Student: A glutamate sits on a strand near the N-terminus of our target, a bacterial CYTH domain-containing protein. How does the starting nanobody meet it?

Target sequence: MGLEIERKFLVKKELLPKQLPEGDELEQGYLSVEPTVRVRLVTGHDGTRHAELTIKGRGQVSRPEFNYPIPHEDAEALLRMCSRTLRKVRRELGRFTLDHFRERDLWLAEIELGDERESFERPAWLAEEVTHDPDYSNSRLATPRRAG

Starting nanobody: QVQLQESGGGLVQAGGSLRLSCAASERSFRVFAMGWFRQGPGKEREFAAAISRRGYVTYYADSVKGRFTISRDNDKNTVYLQMNSLKPDDTAVYYCAATLSDLGRYYAEERQYYYWGQGTQVTVSS

Co-folded model of the target and the binder:
Amino acid sequence: MGLEIERKFLVKKELLPKQLPEGDELEQGYLSVEPTVRVRLVTGHDGTRHAELTIKGRGQVSRPEFNYPIPHEDAEALLRMCSRTLRKVRRELGRFTLDHFRERDLWLAEIELGDERESFERPAWLAEEVTHDPDYSNSRLATPRRAG
Amino acid sequence: QVQLQESGGGLVQAGGSLRLSCAASERSFRVFAMGWFRQGPGKEREFAAAISRRGYVTYYADSVKGRFTISRDNDKNTVYLQMNSLKPDDTAVYYCAATLSDLGRYYAEERQYYYWGQGTQVTVSS
Repeated sequence: MGLEIERKFLVKKELLPKQLPEGDELEQGYLSVEPTVRVRLVTGHDGTRHAELTIKGRGQVSRPEFNYPIPHEDAEALLRMCSRTLRKVRRELGRFTLDHFRERDLWLAEIELGDERESFERPAWLAEEVTHDPDYSNSRLATPRRAG
Repeated sequence: QVQLQESGGGLVQAGGSLRLSCAASERSFRVFAMGWFRQGPGKEREFAAAISRRGYVTYYADSVKGRFTISRDNDKNTVYLQMNSLKPDDTAVYYCAATLSDLGRYYAEERQYYYWGQGTQVTVSS
């Protein structure tokens, strides 16, 4: 039985390649943290346009997860209802996803592993692992939405 | 709405190989993780293989591990299942499926897959 492992790292941004691949613009917001109710808009340079609604139940092991594509106009309206939002640019760099949270000037890298023992090459720009640090969860990194 | 179309099924002798393809009509194919399920005669549909959005993480049922390989080409909006060393017990209708979920512990659960193809028949003769 395989378990997907996502590991998250800080980034030494001064050591990143000077030219990075084109990224996707992600805007996401939370209608609720527990249970998680999240709306996400993805706009990619390759013609990707995607909006989704995600609901995740409580738990570590058998957490129910529901993901639905939704119309773009609905996602925009739902994002305006969210109490906390974030914007990031997500790039793919080798096996890593590289997320730039412009509002915080923060870079995070993530890698999906099929096994917690799976080894991977560590690029020079990879810094401290923050996989289990709650301060680097997307919900914590989201900021309060300004009142209009 | 995502439409998935399987192809590449057919009749093959035991020990032989087939490659299944599943083409998606959706421009946003790369946001989906993909899976293959199969339903043999008189059996419930069961998990065979799954692959993450970027293709780096794969999962296999124990019955096919080492013989089947799942892969994807996001430029062609296509996921593949290479089936080697086929056995008569591999005879089934094979279904391609898509999910917006990260695969995690639920990779083998049908309810995590929101979109399904119509299936392609694979028959392995002895």

Tutor: That is target E4, numbering each chain sequentially rather than by an antibody scheme. It hydrogen-bonds to the backbone of the binder's CDR3 loop. CDR2 lies against target E92, R95 and E112, while CDR1 reaches target D24, D46 and H50. Every structure and binding outcome here comes from computation, not measurement.

Student: Call the best design so far the parent sequence. What happens when we mutate it with R54K and R105G?

Tutor: The pair is predicted to impair binding. Lysine keeps the salt bridge to target E92 but loses the hydrogen bond to the G94 backbone. Glycine gives up arginine's bond to the backbone of target V61, and the binder shifts. Either mutation could be responsible.

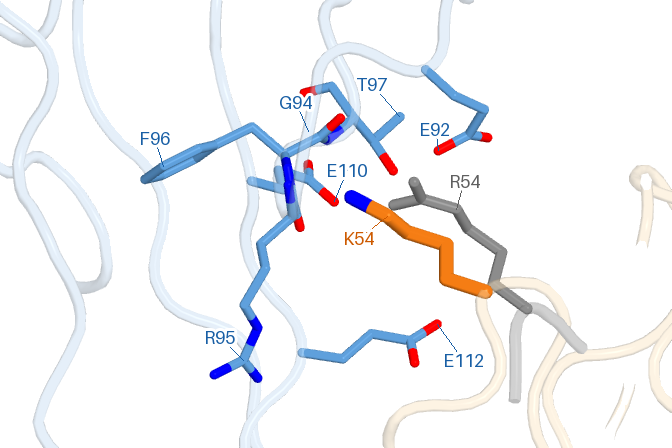
R54K near target E92, G94 and R95, with the old side chain gray, the new one orange and target residues blue. Throughout, dashed lines are the polar contacts of just the one model drawn; the discussion ignores those that don't recur across predictions.

Student: What about D102P with Y106F?

Tutor: This design is expected to be a weaker binder. Proline removes a negative charge beside target E6, which ought to help. Phenylalanine, however, lacks tyrosine's hydroxyl, and the hydrogen bonds to the backbone of target S62 and R63 disappear. That loss, or proline's constraint on the loop, may outweigh the relief.

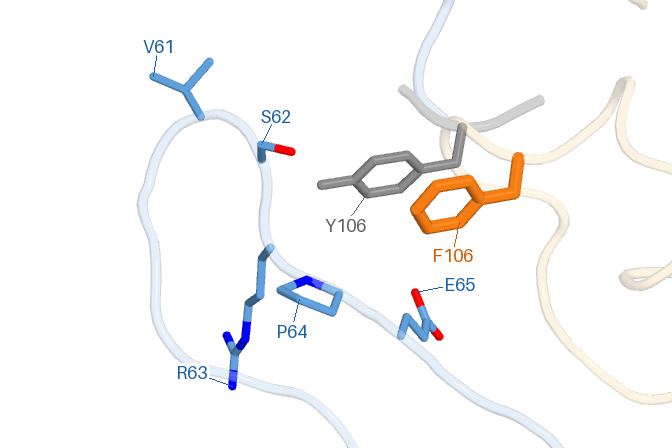
Y106F beside target S62, R63 and E65.

Student: And R105W alone?

Tutor: It is computed to be unfavorable. Tryptophan rests against target M1, L3 and S62, but the hydrogen bond to V61 is gone. Over in CDR1, binder R30 also loses its salt bridge to target D46. The added packing apparently does not repay those polar contacts.

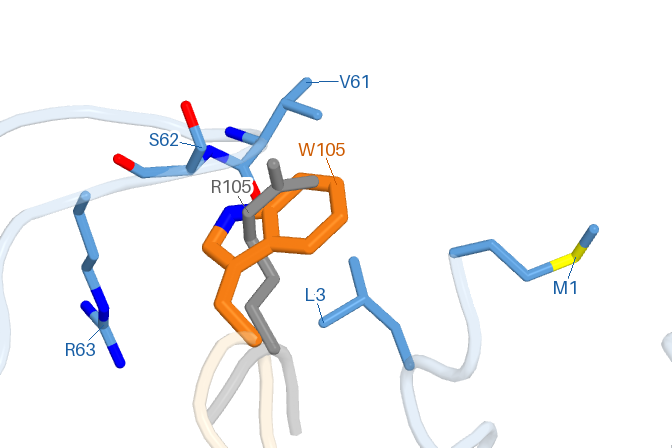
R105W near target M1, L3, V61 and S62, with the old binder laid onto the new pose.

Student: How do S52D, R54I, Y56L and Y107W fare together?

Tutor: They are predicted to diminish binding severely. No reliable pose emerges, so there are no new contacts to read. Plausibly, aspartate repels target E112, which serine hydrogen-bonds to in the parent sequence, and isoleucine cannot replace arginine's salt bridge to target E92.

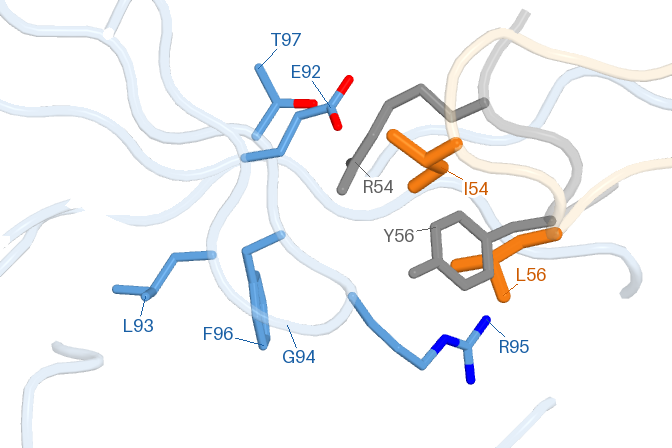
R54I and Y56L with target E92, G94 and R95.

Student: What does R105L do?

Tutor: It is predicted to be strongly deleterious. Leucine only grazes target G2 and S62, and its side chain cannot hydrogen-bond to V61. Glycine, tryptophan and leucine all forfeit that bond, suggesting that this CDR3 position suits a long, charged hydrogen-bond donor.

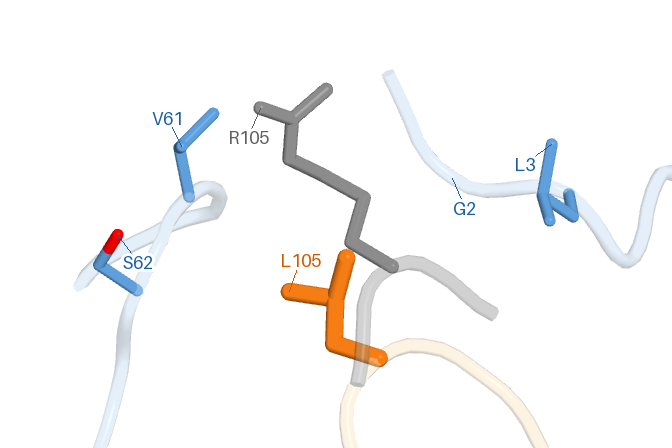
R105L near target G2, V61 and S62.

Student: Suppose the mutation is S101P.

Tutor: That is predicted to be neutral, so the parent sequence stays. Serine's hydrogen bond to target N67 gives way to proline packing against E52 and N67. Contacts elsewhere are both gained and lost, and the exchange seems roughly even.

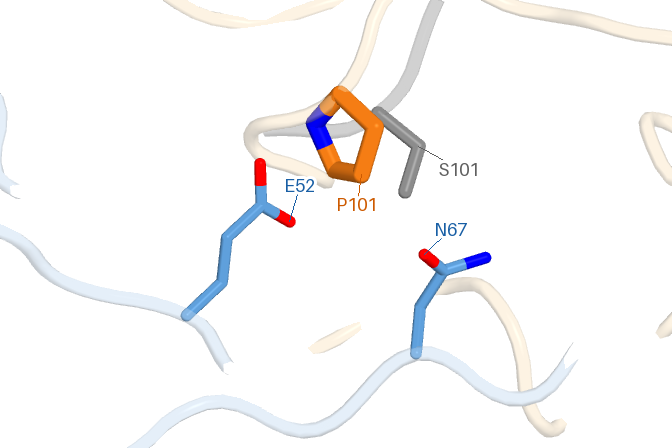
S101P beside target E52 and N67, with the old binder superimposed on the new pose.

Student: What comes of D102S, L103P, Y106N and Y107R?

Tutor: Together they are predicted to improve binding, and this design becomes the parent sequence. Serine removes the negative charge near target E6, and proline packs against that glutamate. Asparagine leaves target S62 and R63 for G2. Arginine forms a salt bridge with target E4, while binder R107 and G104 pair backbone to backbone with target G2 and E4, respectively. Better charge matching along this acidic strand is a likely reason, though no single mutation can take the credit.

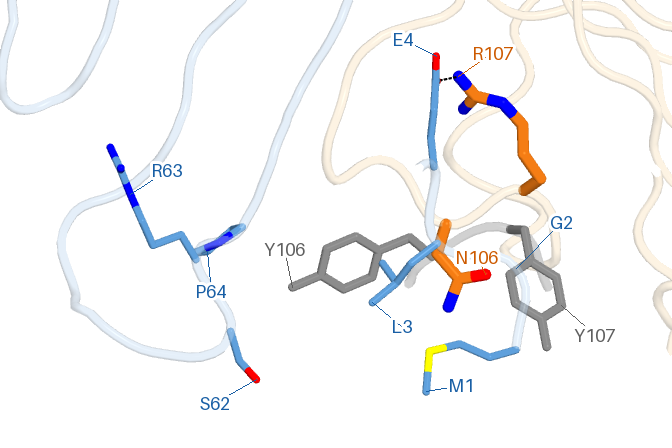
Y107R and Y106N near target G2, E4, S62 and R63.

Student: On that background, how does Y114M do?

Tutor: Predicted binding is essentially unchanged, and the mutation is not kept. Tyrosine hydrogen-bonds to the backbone of target N67 and lies against N67 and P69, whereas methionine merely brushes N67. Those contacts seem to contribute little in this setting.

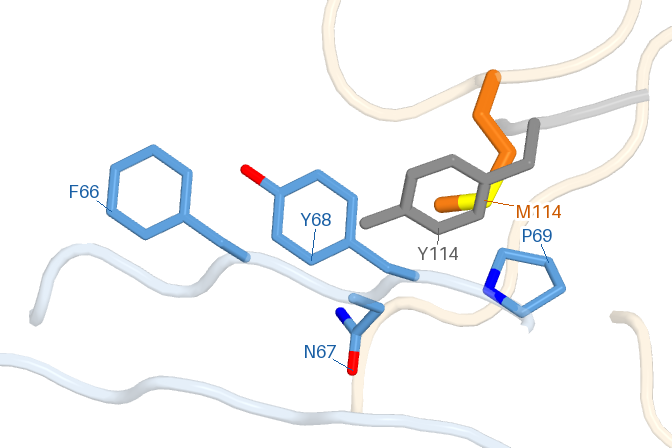
Y114M beside target N67 and P69.

Student: And R30I, G104S, N106A and Y114F?

Tutor: The combination is computed to be unfavorable. Isoleucine loses the salt bridges to target D24 and D46, and alanine lets go of target G2, although phenylalanine still covers N67 and P69. The binder shifts, losing both position 104's backbone pairing and R107's salt bridge with target E4. Glycine may permit a loop shape that serine disfavors, but this design does not isolate that.

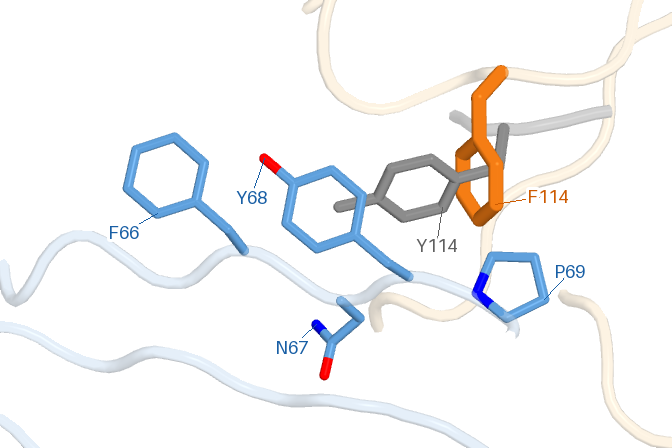
Y114F next to target N67, Y68 and P69.

Student: What about R53Y with Y114R?

Tutor: They are predicted to be neutral, leaving the parent sequence as it is. Replacing binder R53 removes a salt bridge to target E92 and a hydrogen bond to T97, but also a repulsion from target R90, so the effects may cancel. Arginine at 114 preserves tyrosine's bond to the backbone of target N67 and its packing against P69.

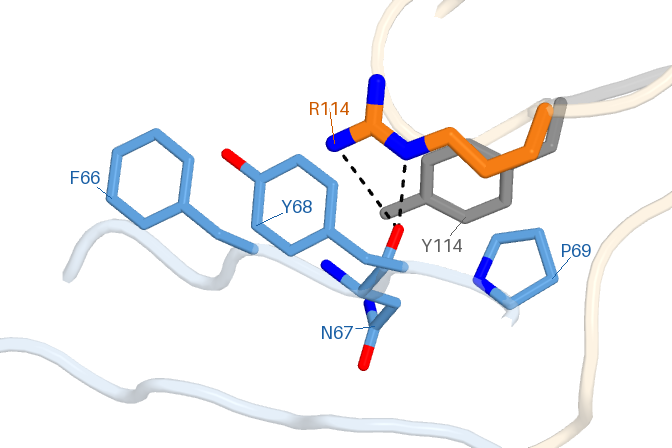
Y114R alongside target N67, Y68 and P69.

Student: How does Y56F compare?

Tutor: It is expected to bind about equally well and is not carried forward. Either ring lies against target R95, so the hydroxyl appears dispensable at this CDR2 position.

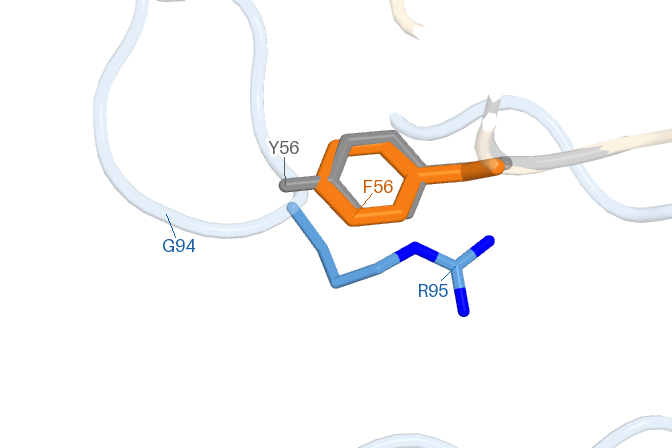
Y56F beside target G94 and R95.

Student: Take L100T, S102N, P103N and R105S.

Tutor: These are predicted to diminish binding. In the parent sequence, binder R105 now pairs with the backbone of target E4, forms a salt bridge with E65 and hydrogen-bonds to N67. Serine holds none of these. The asparagines lose the bond to target E4 and the packing on E6, and threonine keeps target H50 but not E52. CDR3 seems to loosen broadly.

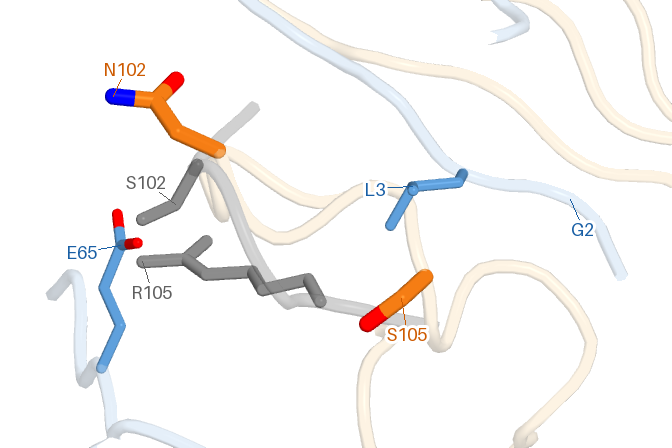
R105S and S102N near target G2, L3 and E65, with the old binder laid onto the new pose.

Student: What follows from V57I and L100Q?

Tutor: This is expected to be a far weaker binder. Isoleucine retains valine's packing on target E112 and L113 and adds G114. Glutamine stays on target H50 but loses E52. A polar amide may suit that spot poorly, but such modest contact changes do not explain so large a drop.

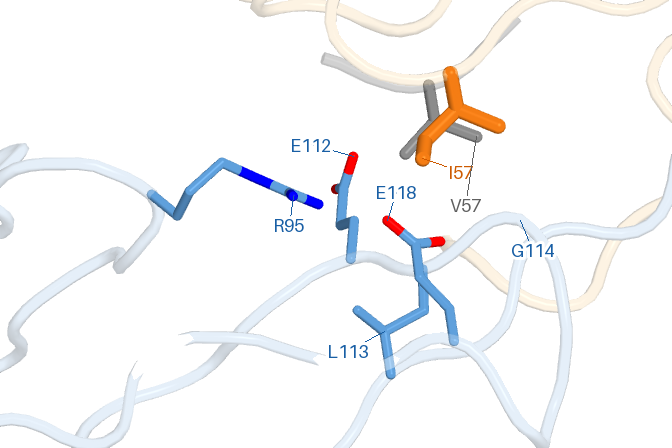
V57I near target E112, L113 and G114.

Student: And R54S, V57D, R105L and R111K?

Tutor: They are computed to be highly unfavorable. Serine loses the salt bridge to target E92 and the backbone bonds at G94, R95 and F96. Leucine trades arginine's polar network for packing on target L3, and lysine has no lasting contact. Aspartate gains a salt bridge to target R95 but leaves E112 and L113, and the binder moves. Losing R54 and R105 is a plausible cost.

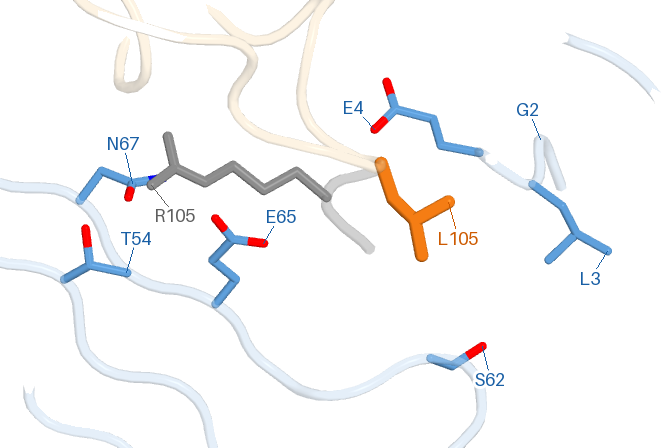
R105L among target L3, E4, E65 and N67.

Student: What does L100M do by itself?

Tutor: It is predicted to boost binding, and it joins the parent sequence. Methionine keeps leucine's contacts with target H50 and E52 and extends to R40 and V42. Binder Y114 also gains a hydrogen bond to target E52. A long, flexible, nonpolar side chain seems to fit across these strands, whereas glutamine, similar in length but polar, packs only against H50.

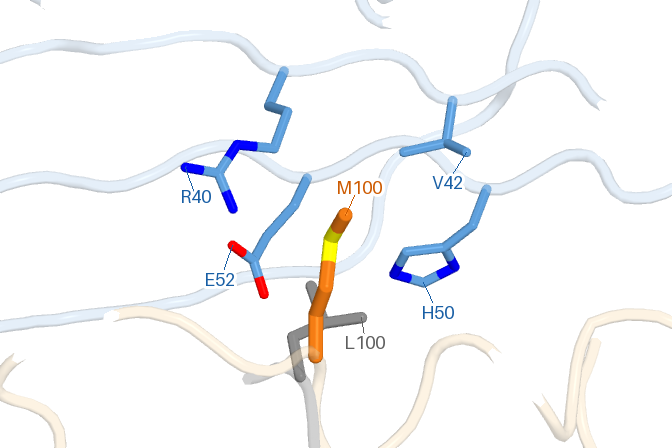
L100M with target R40, V42, H50 and E52.

Student: How about R54K, M100T, P103N and R107H?

Tutor: That set is predicted to impair binding greatly. Histidine loses the salt bridge to target E4 and the backbone pairing with G2. Threonine no longer reaches target R40 or V42, asparagine leaves E6, and lysine again misses the G94 backbone. The binder shifts, and new hydrogen bonds to target E52 and E65 apparently cannot compensate.

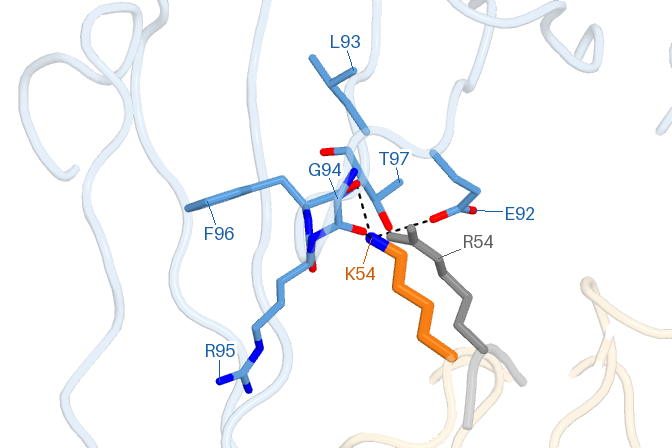
R54K beside target E92, G94, R95 and F96.

Student: What happens with S28Y, S52R, R54L and N106V?

Tutor: The design is predicted to be markedly deleterious. Tyrosine gains packing on target D24, G44 and T48, and arginine gains salt bridges to target E4 and E112. Yet leucine drops the salt bridge to target E92, valine leaves G2, and binder S102 and G104 lose their bonds to target E4. The new arginine may compete with CDR3 for that glutamate.

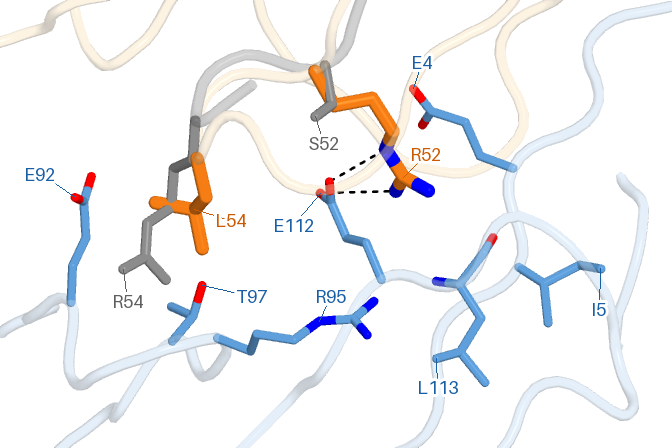
R54L and S52R near target E4, E92 and E112.

Student: And V31L with A33S?

Tutor: The pair is predicted to be beneficial, and both mutations are kept. In CDR1, valine touches target H50, whereas the longer leucine settles against V42 and T48. Position 33 has no persistent target contact before or after. Leucine's packing is the visible explanation, but an indirect effect of serine cannot be excluded.

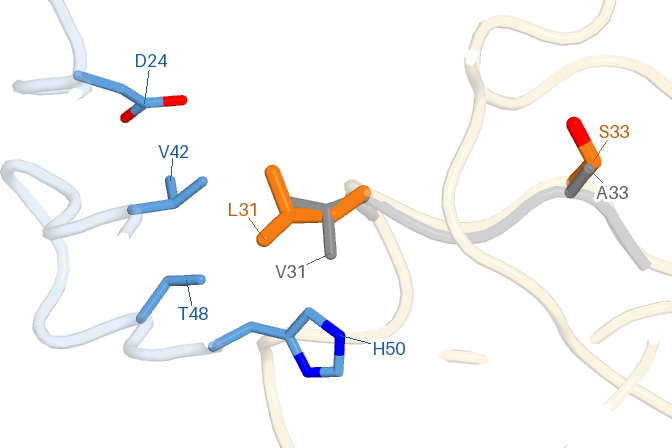
V31L and A33S with target V42, T48 and H50.

Student: Which design comes out best overall?

Tutor: That one, which is expected to be a much stronger binder than the start and has a confidently predicted interface. It carries V31L, A33S, L100M, D102S, L103P, Y106N and Y107R.

Final nanobody: QVQLQESGGGLVQAGGSLRLSCAASERSFRLFSMGWFRQGPGKEREFAAAISRRGYVTYYADSVKGRFTISRDNDKNTVYLQMNSLKPDDTAVYYCAATMSSPGRNRAEERQYYYWGQGTQVTVSS

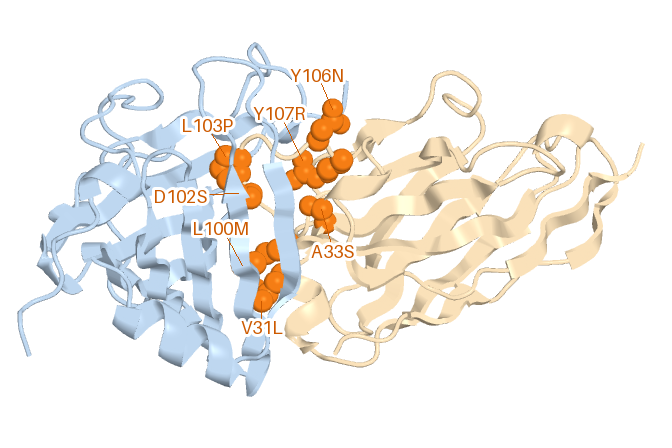
The final complex, with the target pale blue, the binder pale orange and side chains that differ from the start as orange spheres.

Student: So what does this target want from a binder?

Tutor: The predictions favor a CDR3 whose backbone pairs with target G2 and E4, here using binder S102, P103, G104 and N106 alongside the arginines at 105 and 107. They also favor arginines facing the target's acids: binder R107 at E4 and E112, R105 at E52 and E65, R54 at E92 and the nearby backbone, and R30 at D24 and D46. Much of that support comes from combined mutations, with R105 the one arginine tested alone.

For packing, they favor methionine at binder position 100, against target R40, H50 and E52, and probably leucine at 31, against target V42 and T48. Binder position 56 accepts either tyrosine or phenylalanine, and 101 and 114 tolerate some change.

They argue against hydrophobic replacements for R105, and every design that replaces R54 or puts a polar side chain at 100 is predicted to bind more weakly. An acidic residue beside target E6 is probably best avoided, as are new salt bridges that come at the expense of CDR3's backbone bonds to target E4.